# Designing a nanobody against a DUF6504 domain-containing protein

The target is a DUF6504 domain-containing protein from Chloroflexota, possibly just one domain of it.

Target sequence: MSRFYAAGEKIAVETDEAQHPMSYIWQLQHYDVENIADHWRIDEDWWQQRLWRDYFKLTTTSGYLVLIYHDLVADNWYLQRVYD

The binder is a 125-residue nanobody, numbered sequentially rather than by an antibody scheme.

Starting sequence: QVQLVESGGGSVQAGGSLRLSCAASGSIDDSYSFGWFRQAPGKEREGVAALIVADGSTYYADSVKGRFTVSLDNAKNTVYLQMNSLKPEDTALYYCAAKVLYFDDDDRPKASSYWGQGTQVTVSA

Here is the predicted structure of the unmutated complex.
């Protein structure tokens, strides 16, 4: 079964030296990363458009499971999904 | 699965205009990117125009910039290519394509590409 998704909401992310997320700010609230449960990269070249993203499924110390990604073309981070 | 159906191709004299349509079988959302491609006999398929639904960005090949416009009508689930000031060099089979981002069964983002059958554009000198 496939699910479609929106692009996500832009967030500010603090990373470690390996460019892994340590914390982020969403809706003026600060969230600390507890654990990165999954990490993968999409590198797709279609035509004049490179889709180059690092995805992180992670838990926060406040108890959320979220999916965020780093758009490596524009160097922006986005919150894709908050799991309940 | 997404199905794409092109229409609007035909024959026109140089300097004329045509508008191609690409109807998508499902609701278009921010996960979609659309492209128009063309292939002339004996040549490689080349990109012509693209539209990224998420932010509305558009892109054009240098050879068509200023003459072609790609647009989207969300209400009709249809992408258009307005082609003005047509030249004999624009003669080709034109394809609509979509790239769609989705989550697979393991909840990982994936991309799928879908292609229409093409519509012929012929421009006479």
């Amino acid at each position: 079964m496939s699910r479609f998704y929106a692009a996500g909401e832009k967030i500010a992310v603090e990373t470690d030296e390996a460019q892994h997320p340590m914390s982020y700010i969403w809706q003026l609230q600060h969230y600390d990363v507890e654990n990165i449960a999954d990490h993968w990269r999409i590198d797709e070249d279609w035509w004049q458009q490179r889709l180059w993203r690092d995805y992180f499924k992670l838990t926060t110390t406040s108890g959320y499971l979220v999916l965020i990604y780093h758009d490596l073309v524009a160097d922006n981070w986005y919150l894709q999904r908050v799991y309940d | 699965q997404v199905q794409l159906v092109e229409s609007g191709g035909g024959s026109v004299q140089a300097g004329g205009s045509l508008r191609l349509s690409c109807a998508a079988s499902g609701s278009i959302d921010d996960s979609y990117s659309f492209g128009w491609f063309r292939q002339a006999p004996g040549k490689e398929r080349e990109g012509v125009a693209a539209l990224i639904v998420a932010d509305g960005s558009t892109y054009y090949a240098d050879s068509v910039k200023g003459r072609f416009t790609v647009s989207l009508d969300n209400a009709k689930n249809t992408v258009y290519l307005q082609m003005n000031s047509l030249k004999p060099e624009d003669t080709a089979l034109y394809y609509c394509a979509a790239k769609v981002l989705y989550f697979d069964d393991d909840d990982r983002p994936k991309a799928s590409s879908y292609w229409g059958q093409g519509t012929q554009v012929t421009v006479s000198a």

The site on the target spans strands bearing D38, W40, E44, L51, K57 and R81, together with loops that include the stretch from W46 to R50. Every structure and outcome here is computed, and nothing is measured in a laboratory. Each trial is compared with the reference, the best design so far, which at first is the starting nanobody.

Trial 1. The replacements are Y59K in CDR2 and A97V in CDR3. The starting design has no reliable pose, so neither old residue has known partners. When the pair is introduced into the reference, predicted binding holds steady. The binder still does not settle on the target, and both are dropped.

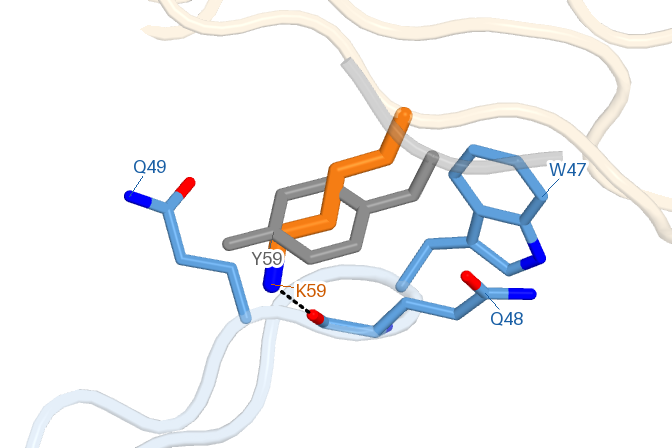
Binder Y59K beside target W47, Q48 and Q49, with the old side chain gray, the new one orange and target residues blue. Dashes in these pictures mark polar contacts in a single prediction; the discussion ignores those that don't recur across predictions.

Trial 2. Y102N trades a CDR3 aromatic ring, with no assignable contacts, for a small amide. When you put it into the binder, predicted affinity holds. The pose remains uncertain, so there are no contacts to interpret, and Y102 stays.

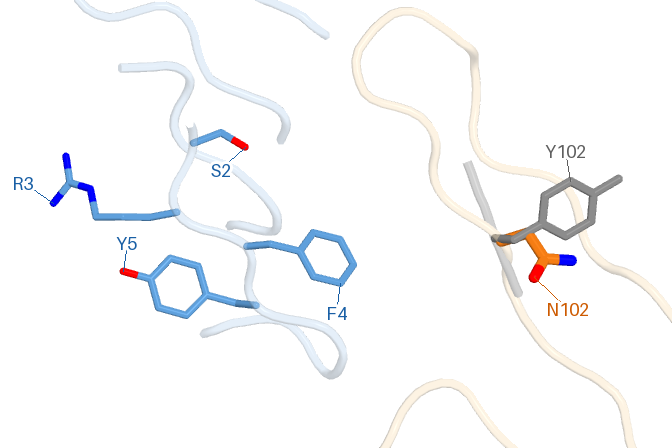
Binder Y102N with target S2, R3, F4 and Y5.

Trial 3. Y32L in CDR1 comes with R108N in CDR3, and neither old residue can yet be placed on the target. Were the binder to take on both, the expected result would be essentially no change in binding. No dependable pose emerges, and neither is kept.

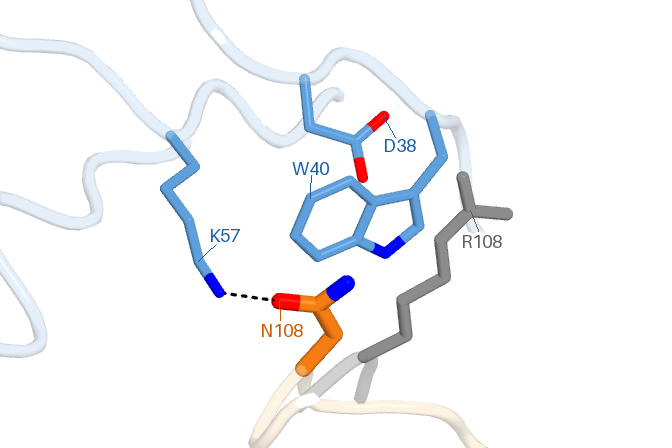
Binder R108N with target D38, W40 and K57.

Trial 4. D105S and R108Y remove opposite charges from CDR3, again without known contacts. Where these replacements are made, computed affinity stays about level, and the reference stands. A tie between designs that lack a settled pose says little about the residues involved.

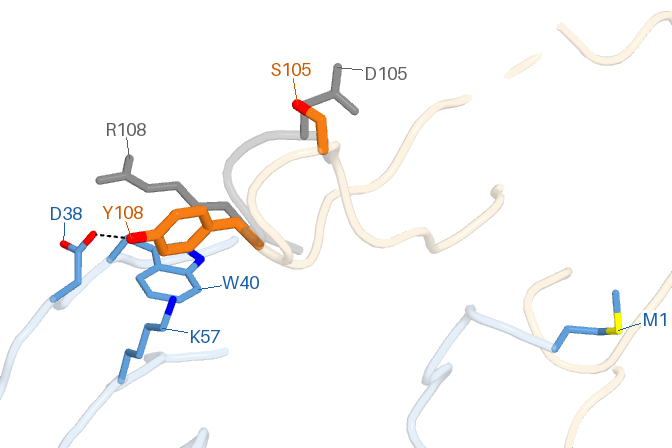
Binder R108Y and D105S with target M1, D38, W40 and K57.

Trial 5. Y59P in CDR2 is paired with K99L in CDR3, and the old partners are once more unknown. When introduced into this binder, the pair improves predicted binding, and both are carried forward. A pose now appears, with binder L99 against target W46 and binder P59 grazing target W47 and Q48. Leucine plausibly suits the indole ring better than a charged lysine does, but this trial cannot divide the credit.

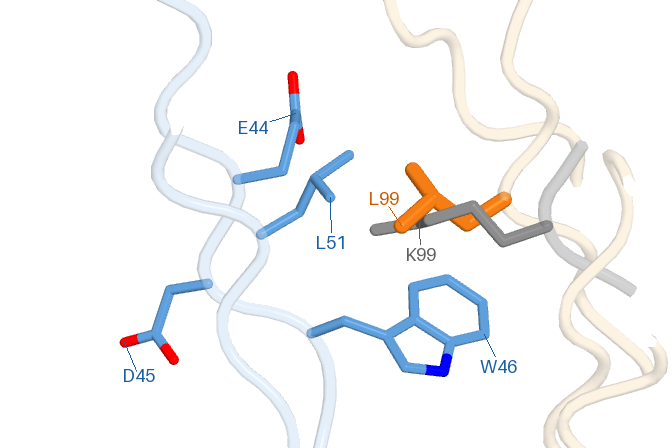
Binder K99L with target E44, D45, W46 and L51.

Trial 6. P109V replaces a CDR3 proline that makes a backbone hydrogen bond to target W40 and rests on W40, Y55 and L67. When it is introduced into the reference, predicted binding improves greatly, and it is kept. Valine retains these contacts except L67. Binder D107 gains a backbone hydrogen bond to target K57, while binder I52 leaves target Q49. Valine favors an extended backbone, which may help CDR3 lie along the target's strands.

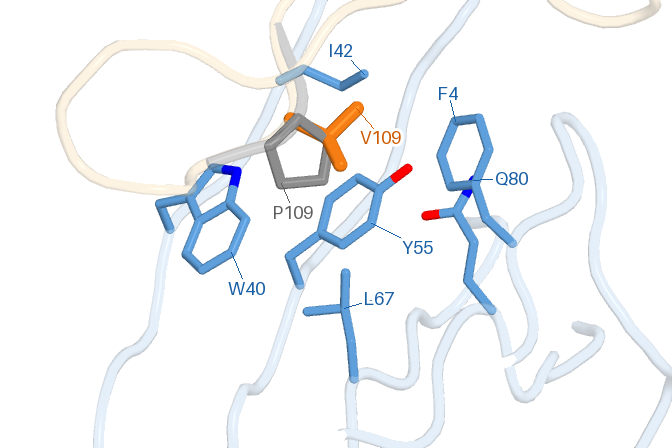
Binder P109V with target F4, W40, I42, Y55, L67 and Q80.

Trial 7. A111S adds a hydroxyl to a CDR3 alanine that sits against target E44. When you put it into the binder, predicted affinity barely moves, so A111 remains. Serine hydrogen-bonds to E44 and binder L101 meets target L51, but binder D107 loses its backbone bond to target K57. The gains and the loss may cancel.

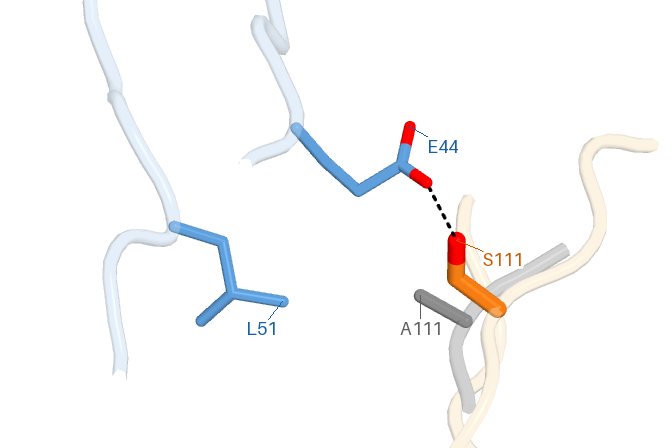
Binder A111S with target E44 and L51.

Trial 8. L99I shifts the branch point of the CDR3 side chain lying on target W46. Were the binder to take it on, modelled binding would be about the same, so L99 stays. Isoleucine touches target E44 as well as W46, and binder I52 and L101 reach target Q49 and L51, respectively. Either bulky aliphatic side chain seems to serve.

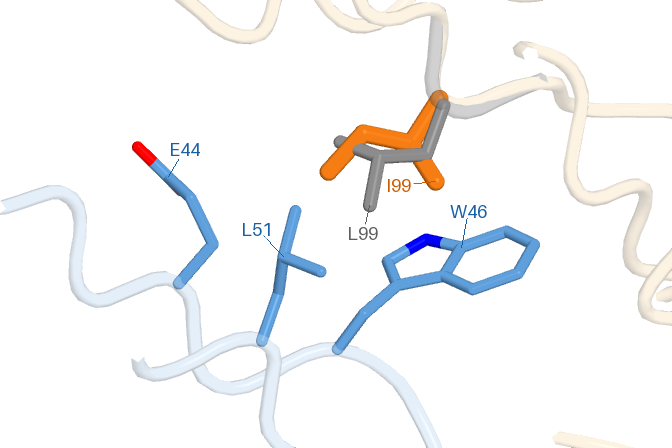
Binder L99I with target E44, W46 and L51.

Trial 9. R108L replaces a CDR3 arginine that forms a salt bridge with target D38 and lies on target W40. Where it is made, predicted affinity falls steeply, and R108 is retained. Leucine touches both residues but cannot pair with the carboxylate, so the charge probably matters. The asparagine and tyrosine tried here earlier came before any settled pose, when there was no established bridge to lose.

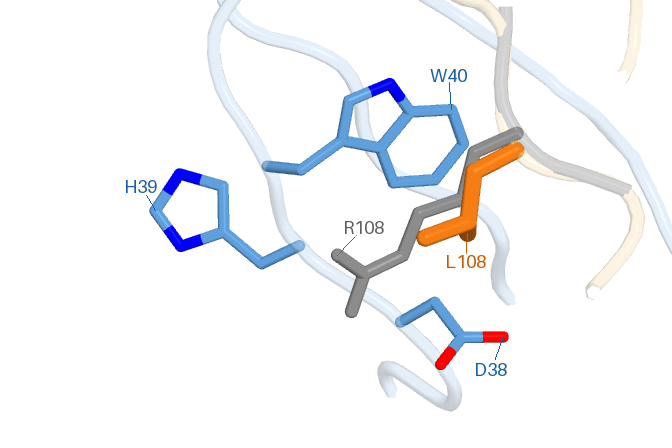
Binder R108L with target D38, H39 and W40.

Trial 10. F34Y adds a hydroxyl to a CDR1 ring that only brushes target W46. When introduced into this binder, it has no clear effect on predicted binding and is set aside. Tyrosine is just as peripheral. Binder Y32 gains contact with target L51, and binder S33 a hydrogen bond to target W46, without evident benefit.

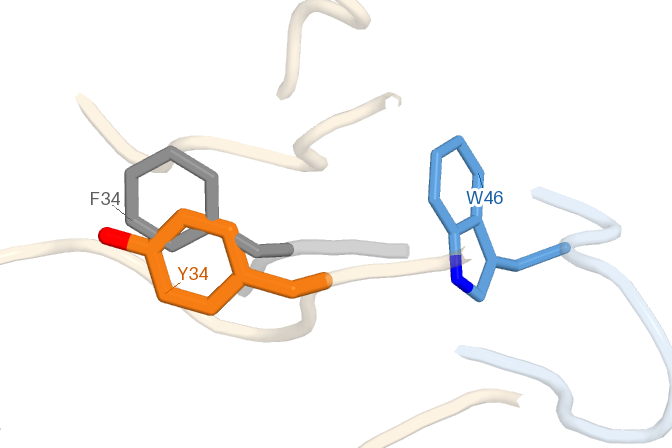
Binder F34Y with target W46.

Trial 11. I52R puts a long, charged side chain at a CDR2 position with no lasting target contact. When it is introduced into the reference, predicted binding improves, and it is carried forward. Arginine itself only skims target Q49. However, binder S57 gains hydrogen bonds to Q49, one involving backbone, and binder P59 settles on target Q48. The benefit may be indirect, through better seating of CDR2.

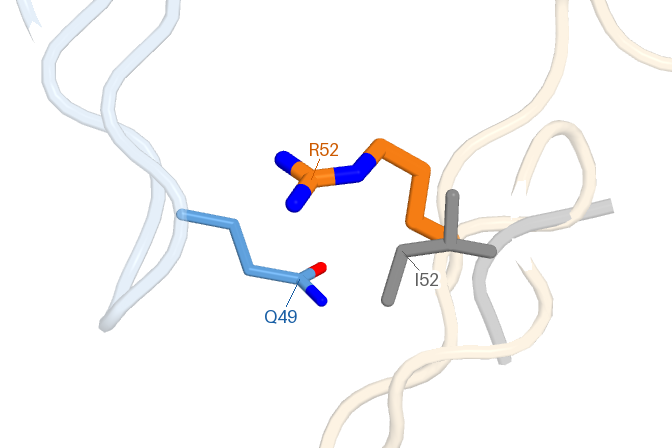
Binder I52R with target Q49.

Trial 12. L101N makes polar a CDR3 residue that now packs against target L51. When you put it into the binder, predicted affinity falls, so L101 stays. Asparagine scarcely reaches target L51 and R53, and binder S57 loses its backbone bond to target Q49. An amide is probably a poor substitute for contact between two leucines.

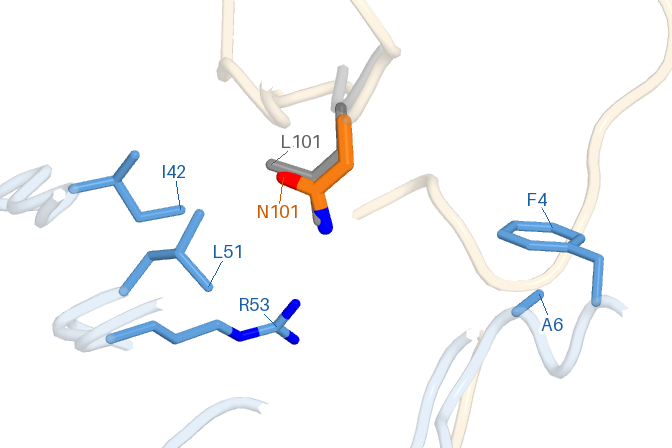
Binder L101N with target F4, A6, I42, L51 and R53.

Trial 13. G35E adds an acidic side chain to a CDR1 glycine at the fringe of target W46. Were the binder to take it on, the predicted result would be a loss of binding, so G35 remains. Glutamate packs against target W46, W47 and Q49 and hydrogen-bonds to the backbone from W47 to Q49, while binder S113 meets W46. Yet binder S57 and P59 lose their hold on Q49. The new contacts may come at the price of displacing CDR2 and burying a charge.

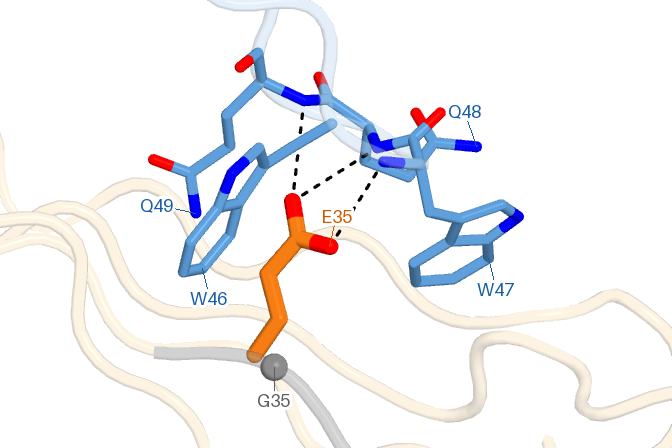
Binder G35E with target W46, W47, Q48 and Q49.

Trial 14. F34Y returns, now in a reference containing R52, where the old ring still just grazes target W46. Where it is made, predicted affinity climbs, and the replacement is kept. Tyrosine has no persistent target contact. Binder Y32 gains a hydrogen bond to the backbone of target R50 and packing on L51, and binder S33 bonds to target W46, though binder S57 loses one bond to target Q49. Tyrosine may act by shaping CDR1, and the contrast with trial 10 suggests that its value depends on R52.

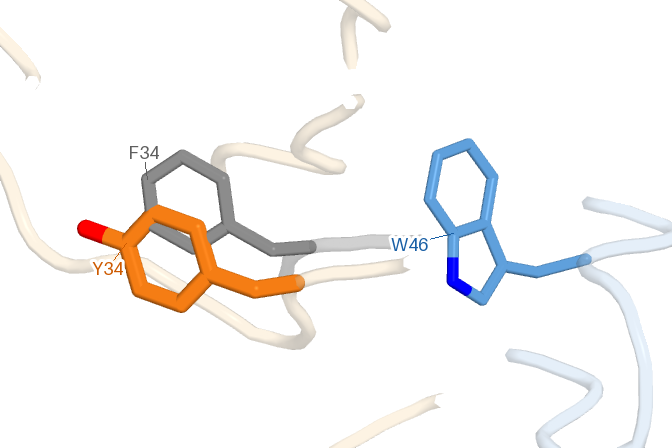
Binder F34Y with target W46.

Trial 15. R52I and L99K restore two starting residues. Binder R52 currently makes a backbone hydrogen bond to target Q49, and binder L99 contacts target E44, W46 and L51. When introduced into this binder, the pair impairs predicted binding and is dropped. Isoleucine merely packs on Q49, while lysine forms a salt bridge with E44 and keeps W46 but loses L51. Binder F37 reaches W46, but binder Y32, S33 and S57 lose hydrogen bonds to the target loop. The new bridge apparently cannot compensate, though neither replacement can be blamed alone.

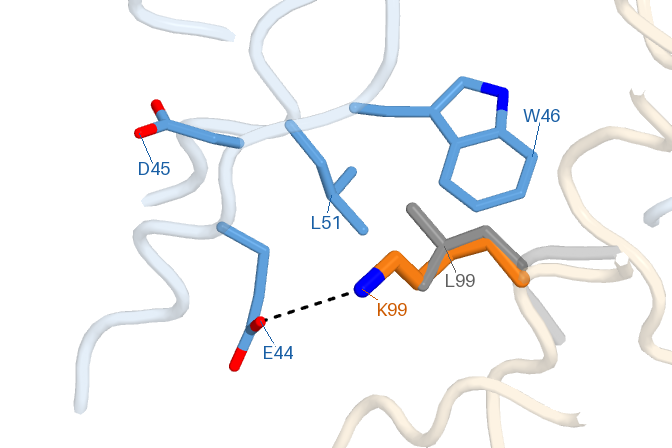
Binder L99K with target E44, D45, W46 and L51.

Trial 16. L99A shortens that same CDR3 leucine, which spans target E44, W46 and L51. When it is introduced into the reference, predicted binding declines sharply, so L99 stays. Alanine reaches only W46. Since isoleucine was tolerated, the position seems to need enough nonpolar bulk to fill this space.

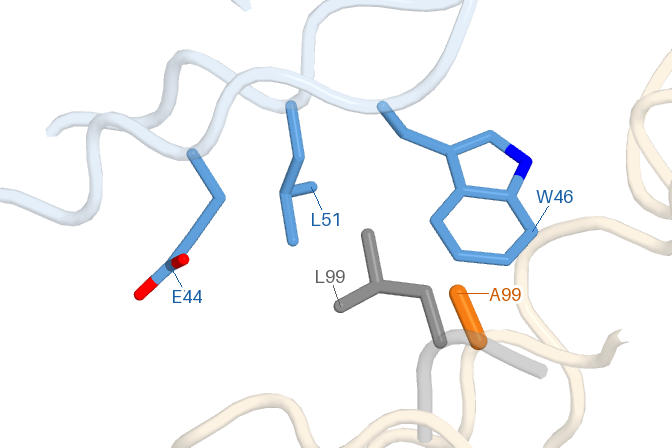
Binder L99A with target E44, W46 and L51.

Trial 17. D104W places a large ring at a CDR3 position with no regular target partner. When you put it into the binder, predicted affinity falls, and D104 is retained. Tryptophan makes only glancing contact with target R81. Binder F103 shifts from target L67 to Q80, and binder D105 pairs with R81, but binder D107 loses its salt bridges to target K57 and R81. The replacement probably rearranges the loop at the expense of those bridges.

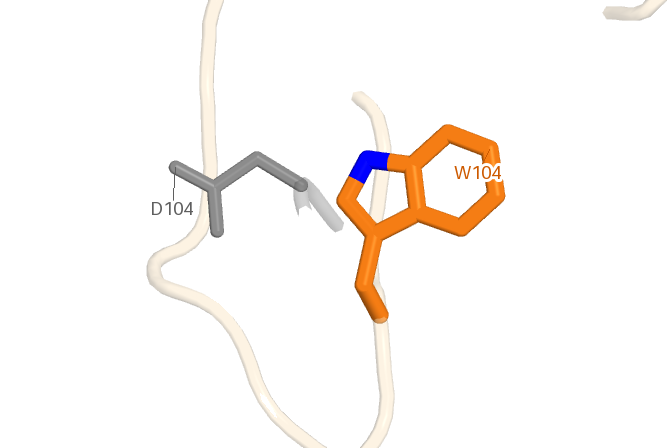
Binder D104W, with the old binder laid onto the new pose and no target residue near enough to draw.

Trial 18. Y102F removes the hydroxyl from a CDR3 tyrosine that has no stable contact with the target. Were the binder to take it on, no real change in binding would be expected, so Y102 stays. Phenylalanine also finds no steady partner, suggesting that the hydroxyl contributes little.

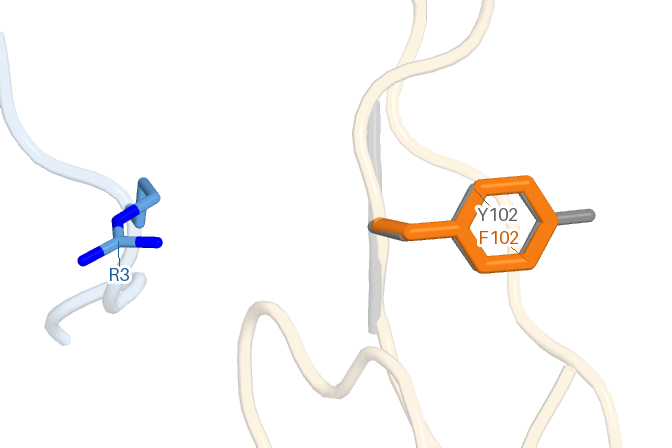
Binder Y102F with target R3.

The best design overall comes from trial 14 and carries F34Y, I52R, Y59P, K99L and P109V. It has a confidently modelled interface and is predicted to bind far better than the start.

Final sequence: QVQLVESGGGSVQAGGSLRLSCAASGSIDDSYSYGWFRQAPGKEREGVAALRVADGSTPYADSVKGRFTVSLDNAKNTVYLQMNSLKPEDTALYYCAALVLYFDDDDRVKASSYWGQGTQVTVSA

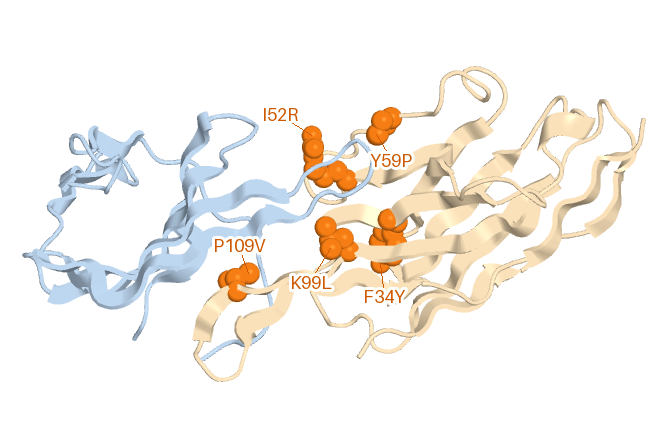
The final complex, with the target pale blue, the binder pale orange and side chains that differ from the start as orange spheres.

Along the target's strands, the predictions favor valine over proline at binder position 109, bonded through its backbone to target W40 and packed on W40, I42 and Y55. They favor complementary charges on either side of position 108's backbone link to 107: binder R108 pairs with target D38, and binder D107 with target K57 and R81, although D107 is never replaced directly.

Around target W46 and L51, they favor leucine or isoleucine at binder position 99 and leucine over asparagine at 101. Target Q49 and R50 take hydrogen bonds from CDR1 and CDR2, best supported by binder R52 and Y34 together. Binder P59 lies on target Q48 and Q49, though its separate contribution is untested.

The predictions argue against shrinking binder position 99, removing the charge at 108, or introducing glutamate at 35 or tryptophan at 104. Extra contacts appear to be of little use when they disturb those already holding the loops in place.